Side-chain changes in a nanobody designed against a DUF465 protein

The starting design was a 118-residue nanobody set against a mostly helical patch of a DUF465 domain-containing protein from Shimwellia, with CDR2 making most of the contact. The structures here, and every gain, loss or tie, were computed rather than measured.

Target sequence: MFPDLNHLIPELKDANPRFRALFTRHQNLDREITDLEYIDGRGPCDKDKVAAMKREKLKIKDELYQIMRHAARQPQH

Starting nanobody: QVQLVESGGGLVRPGGSLRLSCAASGSSIEDFALGWYRQAPGKQRELVARIYITDVTYYADSVKGRFTISRDNAKNAVYLQMNSLKPEDTAVYYCNARDLGAPEEDYWGQGTQVTVSS

Backbone model:
């Protein structure tokens, strides 16, 4: 994790369509997981859904940080 | 602000099917978690089904396998297909749009009556 990279998020959301789409989906998954866990404390199907959503969220987070690391290696104007 | 109008309710025999529609106006539904709630006389309103922005779905145990929620962002509408209806499904059904942001906000329709009777 690169805490000093978070300042790049607004710029990348504006300039990079893939970054924007991934960031939006990560944010949606995070909010939906929270809502679904509060509603559904039971049921094997729902637990499998939450686990899959959490796995996708982590995968997206890794890709977001790879994009941010790449952008940090670029000269800024 | 979003306005929601339900339709498709009515009287149906046990074992029958019904399709509820909810038309939204004022805002696009693509950024909301959408749901159907129901309230029978003398009972608390309960969540029946929800569909999230990511298209993940939730169903109450009492309706799993019988009800299907879906949405059509292009038509700004959400649907509830109800199959194998039982008298216990008799209720007013309400469409809900929930903004999961901060603060969390709920918008409600006026409801449509579903009556399952012999």
């Amino acid at each position: 994790m690169f805490p000093d990279l978070n300042h790049l998020i607004p710029e990348l959301k504006d300039a990079n369509p893939r970054f924007r789409a991934l960031f939006t989906r990560h944010q949606n998954l995070d909010r939906e997981i929270t809502d679904l866990e509060y509603i559904d404390g039971r049921g094997p199907c729902d637990k499998d859904k939450v686990a899959a959503m959490k796995r996708e969220k982590l995968k997206i987070k890794d890709e977001l940080y790879q994009i941010m690391r790449h952008a940090a290696r670029q000269p800024q104007h | 602000q979003v306005q929601l109008v339900e339709s498709g309710g009515g009287l149906v025999r046990p074992g029958g099917s019904l399709r509820l529609s909810c038309a939204a106006s004022g805002s696009s539904i693509e950024d909301f978690a959408l749901g159907w709630y129901r309230q029978a006389p003398g009972k608390q309103r309960e969540l029946v089904a929800r569909i999230y922005i990511t298209d993940v779905t939730y169903y109450a145990d009492s309706v799993k396998g019988r009800f299907t929620i879906s949405r059509d962002n292009a038509k700004n509408a959400v649907y509830l297909q109800m199959n194998s209806l039982k008298p216990e499904d008799t209720a007013v059904y309400y469409c809900n749009a929930r903004d999961l942001g901060a603060p969390e906000e709920d918008y409600w329709g006026q409801g449509t009556q579903v009556t399952v009777s012999s």

Numbering runs sequentially along each chain, not by an antibody scheme. The nanobody's Tyr52 lay against target Glu32, Asp35 and Leu36, while its Arg50 and Arg98 formed salt bridges with Asp35. Ile53 and Thr54 of CDR2 hydrogen-bonded to target Glu32, Val56 and Thr57 met target Lys49, and framework Leu47 touched target Ile39. Each mutant was built on the running best and compared with it.

Y52T+T54S was strongly disfavored by the calculation. In CDR2, Tyr52 had supplied ring packing and hydrogen bonds to target Asp35 and the Leu36 backbone, and Thr54 had packed on target Leu29 and bonded to Glu32. With both side chains smaller, no reliable pose emerged. Lost packing was a plausible cause, but the pair could not show which change mattered.

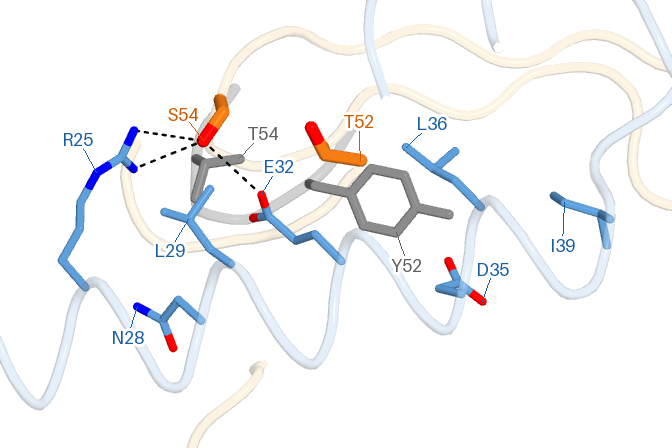
Y52T+T54S near target Leu29, Glu32, Asp35 and Leu36, with old side chains in gray, new ones in orange and target residues in blue. Throughout, dashed lines are the polar contacts of just the one model drawn; some don't hold up in repeat predictions, and the text doesn't count them.

R50D was also heavily disfavored, and the complex could not be modelled with confidence. The change replaced the CDR2 arginine that had paired with target Asp35 by a short acid, probably turning attraction into repulsion.

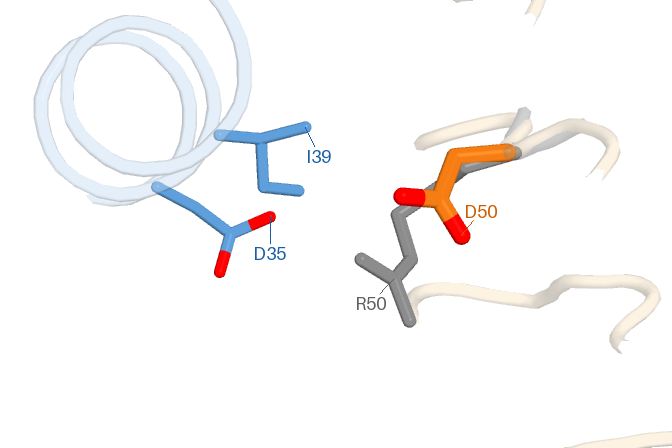
R50D laid onto the earlier design's pose, beside target Asp35 and Ile39.

The calculation favored Y58V+E104I, which became the running best. In CDR2, Tyr58 had packed on target Leu36 and Ile39, and valine kept only Leu36. In CDR3, Glu104 had sat close to the like-charged target Asp35, whereas isoleucine made no lasting contact. The nanobody's Thr54 also picked up target Asn28. Relief of charge repulsion would make sense of the gain, though neither change was tested alone.

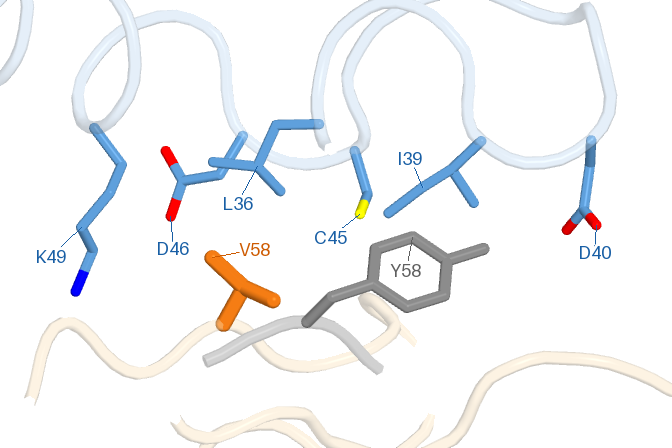
Y58V with target Leu36, Ile39, Asp46 and Lys49.

I53M made no real difference and was not kept. Like isoleucine, methionine at this CDR2 position packed on target Asn28 and bonded to Glu32 through its backbone. Its added packing on Glu32 apparently counted for little.

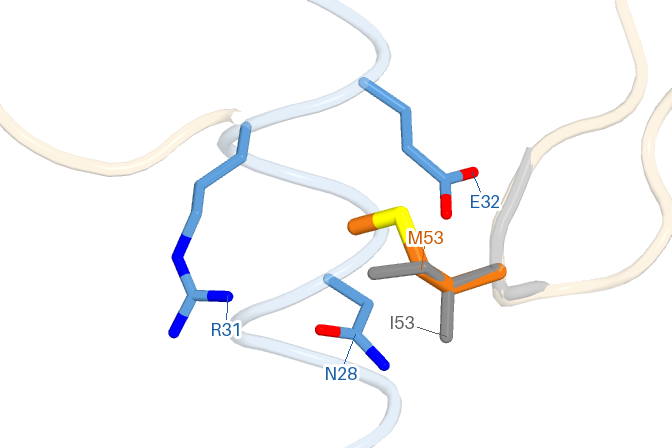
I53M next to target Asn28, Arg31 and Glu32.

L100S was disfavored. Leu100 in CDR3 had rested on target Arg31, Glu32 and Asp35, while serine only grazed Arg31. Charged residues have nonpolar stems that a leucine can cover, and serine was probably too short to do that.

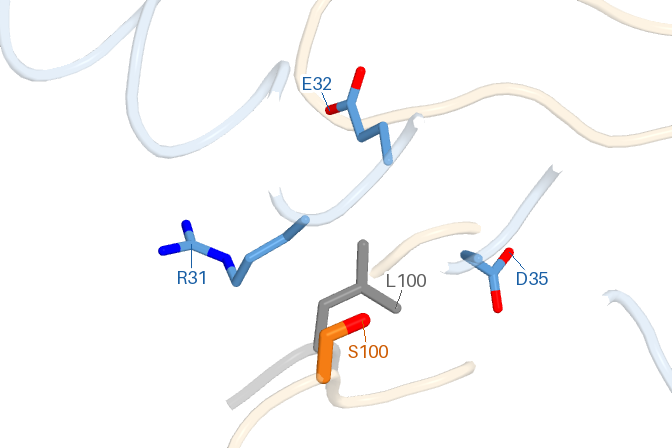
L100S facing target Arg31, Glu32 and Asp35.

Y52F was likewise disfavored by the calculation. Phenylalanine preserved the packing on target Glu32, Asp35 and Leu36 but lacked the hydroxyl that had bonded to Asp35. A new contact between the nanobody's Val58 and target Asp46 did not compensate, which suggested that the hydrogen bond mattered.

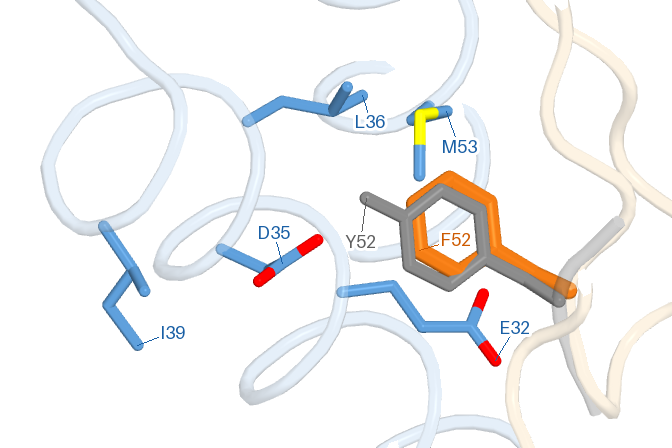
Y52F among target Glu32, Asp35, Leu36 and Ile39.

I53V came out about level with the running best and was set aside. Valine gave up the packing on target Asn28 but retained the backbone hydrogen bond to Glu32. Taken with the methionine result, this implied that the position contributed mainly through its main chain.

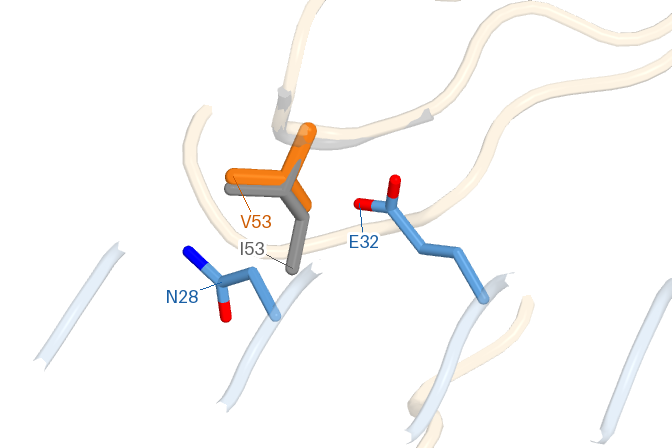
I53V beside target Asn28 and Glu32.

T57D was neither favored nor disfavored, so threonine stayed. The backbone hydrogen bond from this CDR2 position to target Lys49 survived, aspartate added a salt bridge to the same lysine, and the nanobody's Val58 now touched it too. These contacts did not explain the tie, although exposed salt bridges often gain little because both charges must shed water.

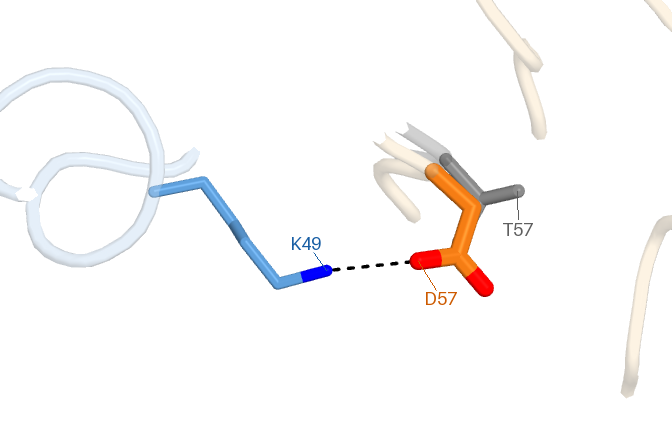
T57D with target Lys49.

The calculation strongly disfavored Y52V, which yielded no dependable pose. Valine had neither the broad ring that had covered target Glu32, Asp35 and Leu36 nor a group to bond with Asp35. Hydrophobicity alone seemed insufficient here.

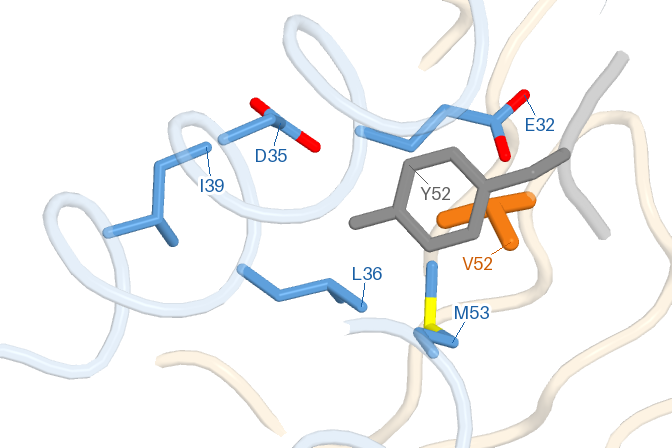
Y52V surrounded by target Glu32, Asp35, Leu36 and Met53.

Y52W was disfavored as well, though less severely. Tryptophan reproduced tyrosine's packing on target Glu32, Asp35 and Leu36 and even its hydrogen bond to Asp35. However, the nanobody's Arg50 lost its salt bridge to that aspartate, perhaps because the larger ring crowded their shared site.

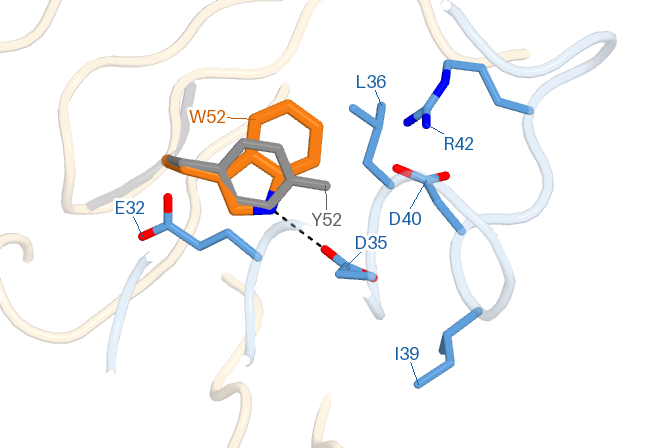
Y52W with target Glu32, Asp35, Leu36 and Asp40.

R98Q was disfavored. The CDR3 arginine had formed a salt bridge with target Asp35, which the shorter, neutral glutamine hardly reached. The nanobody's Tyr52 regained a hydrogen bond to the backbone of target Leu36, but that was apparently no substitute for the charge pair.

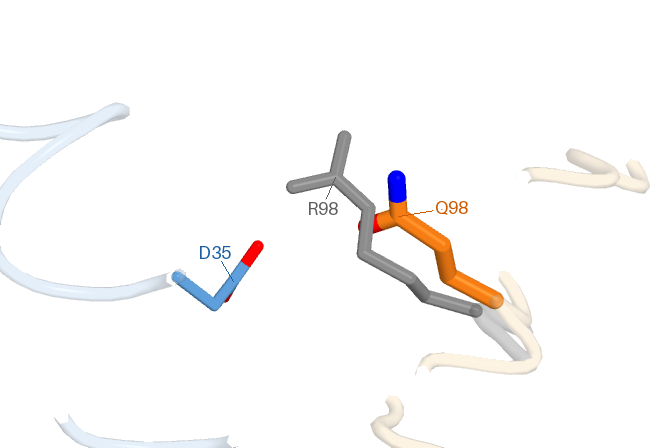
R98Q opposite target Asp35.

I53V+T54R was disfavored by a wide margin. Thr54 had nestled among target Arg25, Asn28, Leu29 and Glu32, hydrogen-bonding to Glu32 through both backbone and side chain. Arginine lost those bonds and lay against the like-charged Arg25, while the nanobody's Val53 was left just brushing Glu32. Since I53V alone had been neutral, the arginine was the likely cause.

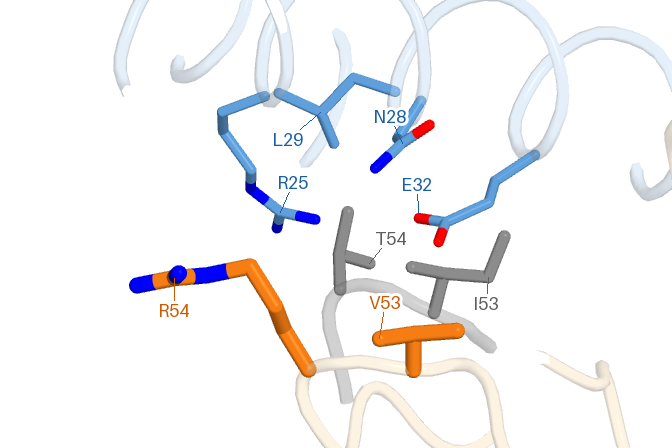
I53V+T54R near target Arg25, Asn28, Leu29 and Glu32.

The calculation disfavored Y52F+L100F. Phe52 again kept its packing without the hydrogen bond to target Asp35, and Phe100 touched target Arg31 and Asp35 but lost leucine's contact with Glu32. Y52F had already been disfavored alone, so the effect of L100F remained unclear.

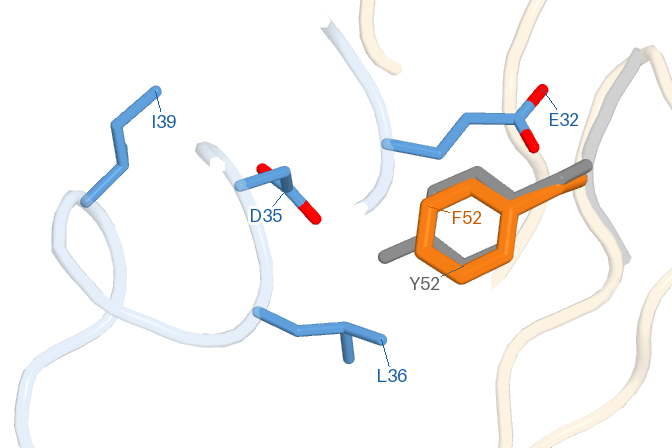
Y52F with target Glu32, Asp35, Leu36 and Ile39.

V58P was favored and became the running best, carrying E104I with it. Valine had touched only target Leu36, whereas proline also packed on Asp46 and Lys49. Elsewhere, the nanobody's Gln44 bonded to target Arg42, and its Tyr52 gained packing on target Met53 and a bond to the Leu36 backbone. Proline restricts the main chain, so it may have held this end of CDR2 in a shape that seated more closely.

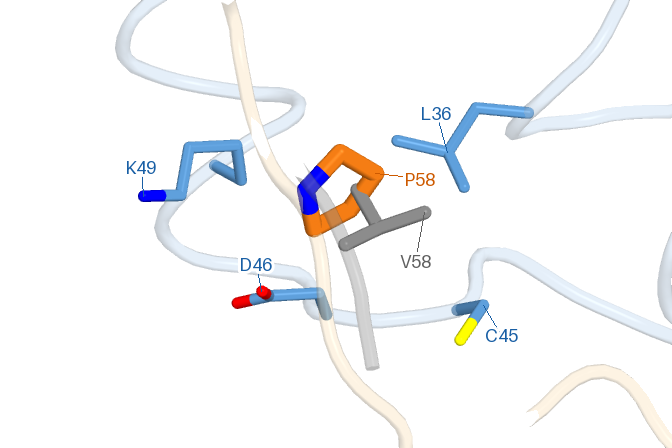
V58P against target Leu36, Cys45, Asp46 and Lys49.

Y52N was strongly disfavored, with no trustworthy placement of the nanobody. Tyrosine had by now been packing on target Glu32, Asp35, Leu36 and Met53, as well as bonding to Asp35 and the target backbone. Asparagine can form hydrogen bonds, but presumably lacked the reach and surface to fill this space.

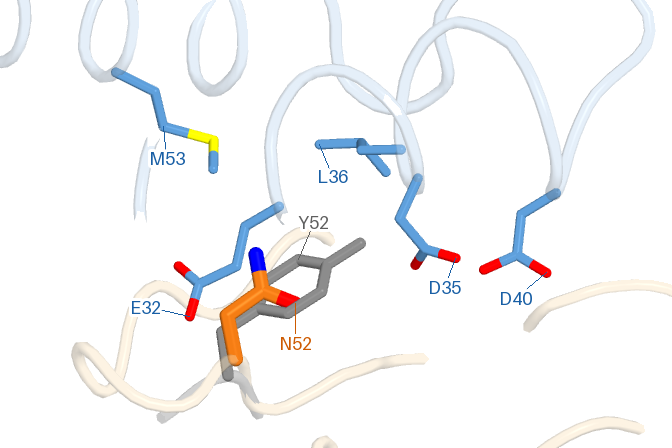
Y52N laid onto the earlier design's pose, with target Glu32, Asp35, Leu36 and Met53.

The calculation favored V56W, and it joined Pro58 and Ile104 in the running best. Valine at this CDR2 position had packed on target Lys49 and Met53. Tryptophan kept both, extended onto target Ala52 and hydrogen-bonded to target Glu56. This helical surface seemed to suit an indole, which offers a wide nonpolar face with a hydrogen-bond donor on its edge.

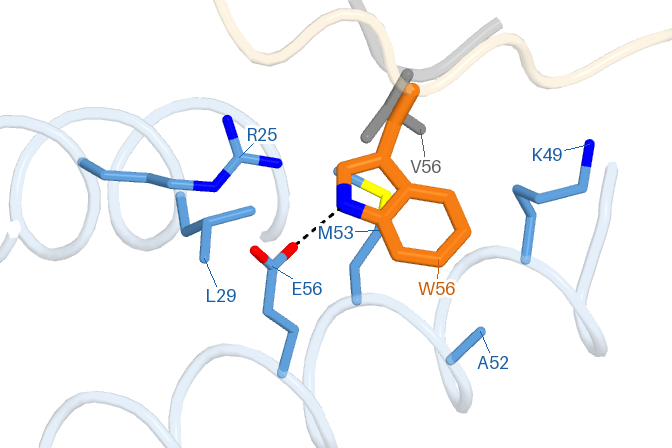
V56W alongside target Lys49, Ala52, Met53 and Glu56.

T54Y was disfavored. Tyrosine still packed on target Arg25 and Asn28 and made a hydrogen bond to Asn28, but it gave up threonine's contact with Leu29 and its bonds to Arg25 and Glu32. Nearby, the nanobody's Trp56 went from bonding with target Glu56 to merely touching it, and Thr57 lost its backbone bond to target Lys49. Despite a new backbone bond from the nanobody's Arg45 to target Arg42, the bulky ring appeared to have unseated part of CDR2.

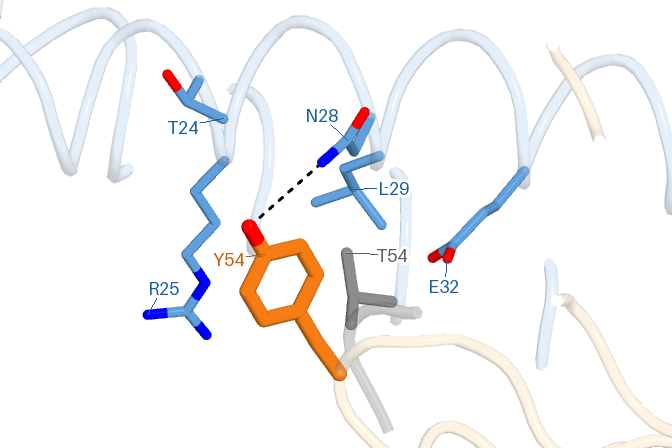
T54Y near target Arg25, Asn28, Leu29 and Glu32.

L100Y was heavily disfavored by the calculation and produced no convincing pose. Leucine had fitted against target Arg31, Glu32 and Asp35, and a long, rigid ring with a polar tip may not have been accommodated there. With no new contacts to inspect, that remained a guess.

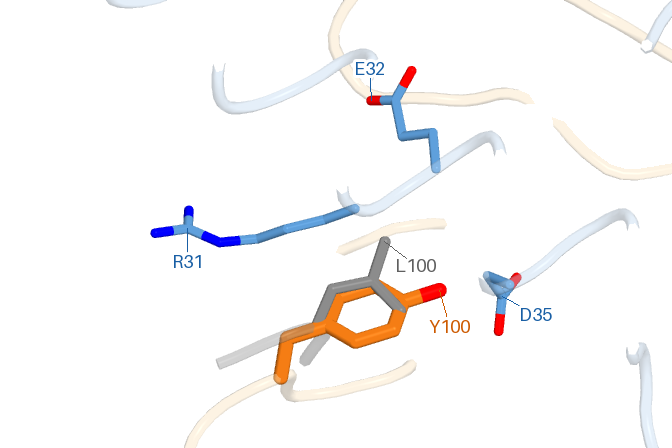
L100Y laid onto the earlier design's pose, facing target Arg31, Glu32 and Asp35.

Y52D was strongly disfavored too, again without a reliable complex. It removed the ring that had packed on target Glu32, Asp35, Leu36 and Met53, and placed an acid where tyrosine had donated a hydrogen bond to Asp35. Lost packing and charge repulsion probably both contributed.

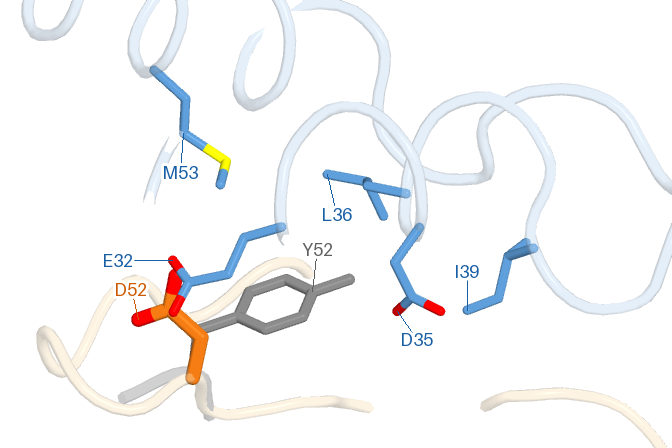
Y52D among target Glu32, Asp35, Leu36 and Met53.

The best design overall carried V56W+Y58P+E104I relative to the start. The calculation favored it strongly over the starting design and modelled its interface with confidence.

Final nanobody: QVQLVESGGGLVRPGGSLRLSCAASGSSIEDFALGWYRQAPGKQRELVARIYITDWTPYADSVKGRFTISRDNAKNAVYLQMNSLKPEDTAVYYCNARDLGAPIEDYWGQGTQVTVSS

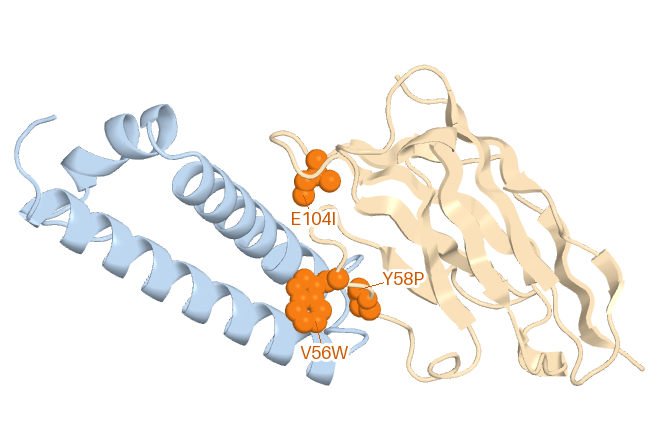
The whole final complex, with the target in pale blue, the nanobody in pale orange and the side chains that differ from the start as orange spheres.

The predictions favored a binder organized around target Asp35, with Arg50 and Arg98 supplying positive charge and Tyr52 supplying both a ring and a hydrogen bond. Nothing tried matched tyrosine: other aromatics were disfavored, and small residues lost the pose. The calculation also preferred compact, hydrogen-bonding Thr54 by target Glu32, medium-sized aliphatic Leu100 over target Arg31, Glu32 and Asp35, large Trp56 across target Ala52 and Met53, and Pro58 by target Leu36, Asp46 and Lys49. Nanobody positions 53 and 57 bonded through their backbones and tolerated the single changes tried. Around this core in the final model, the nanobody's Tyr37 and Arg98 engaged target Asp40, Leu47 covered target Ile39, and Tyr59 and Lys64 held target Asp46.

The predictions argued against acidic side chains near target Asp35, the loss of either arginine, bulky residues at nanobody position 54 (especially a positive one beside target Arg25), and serine or tyrosine in place of Leu100.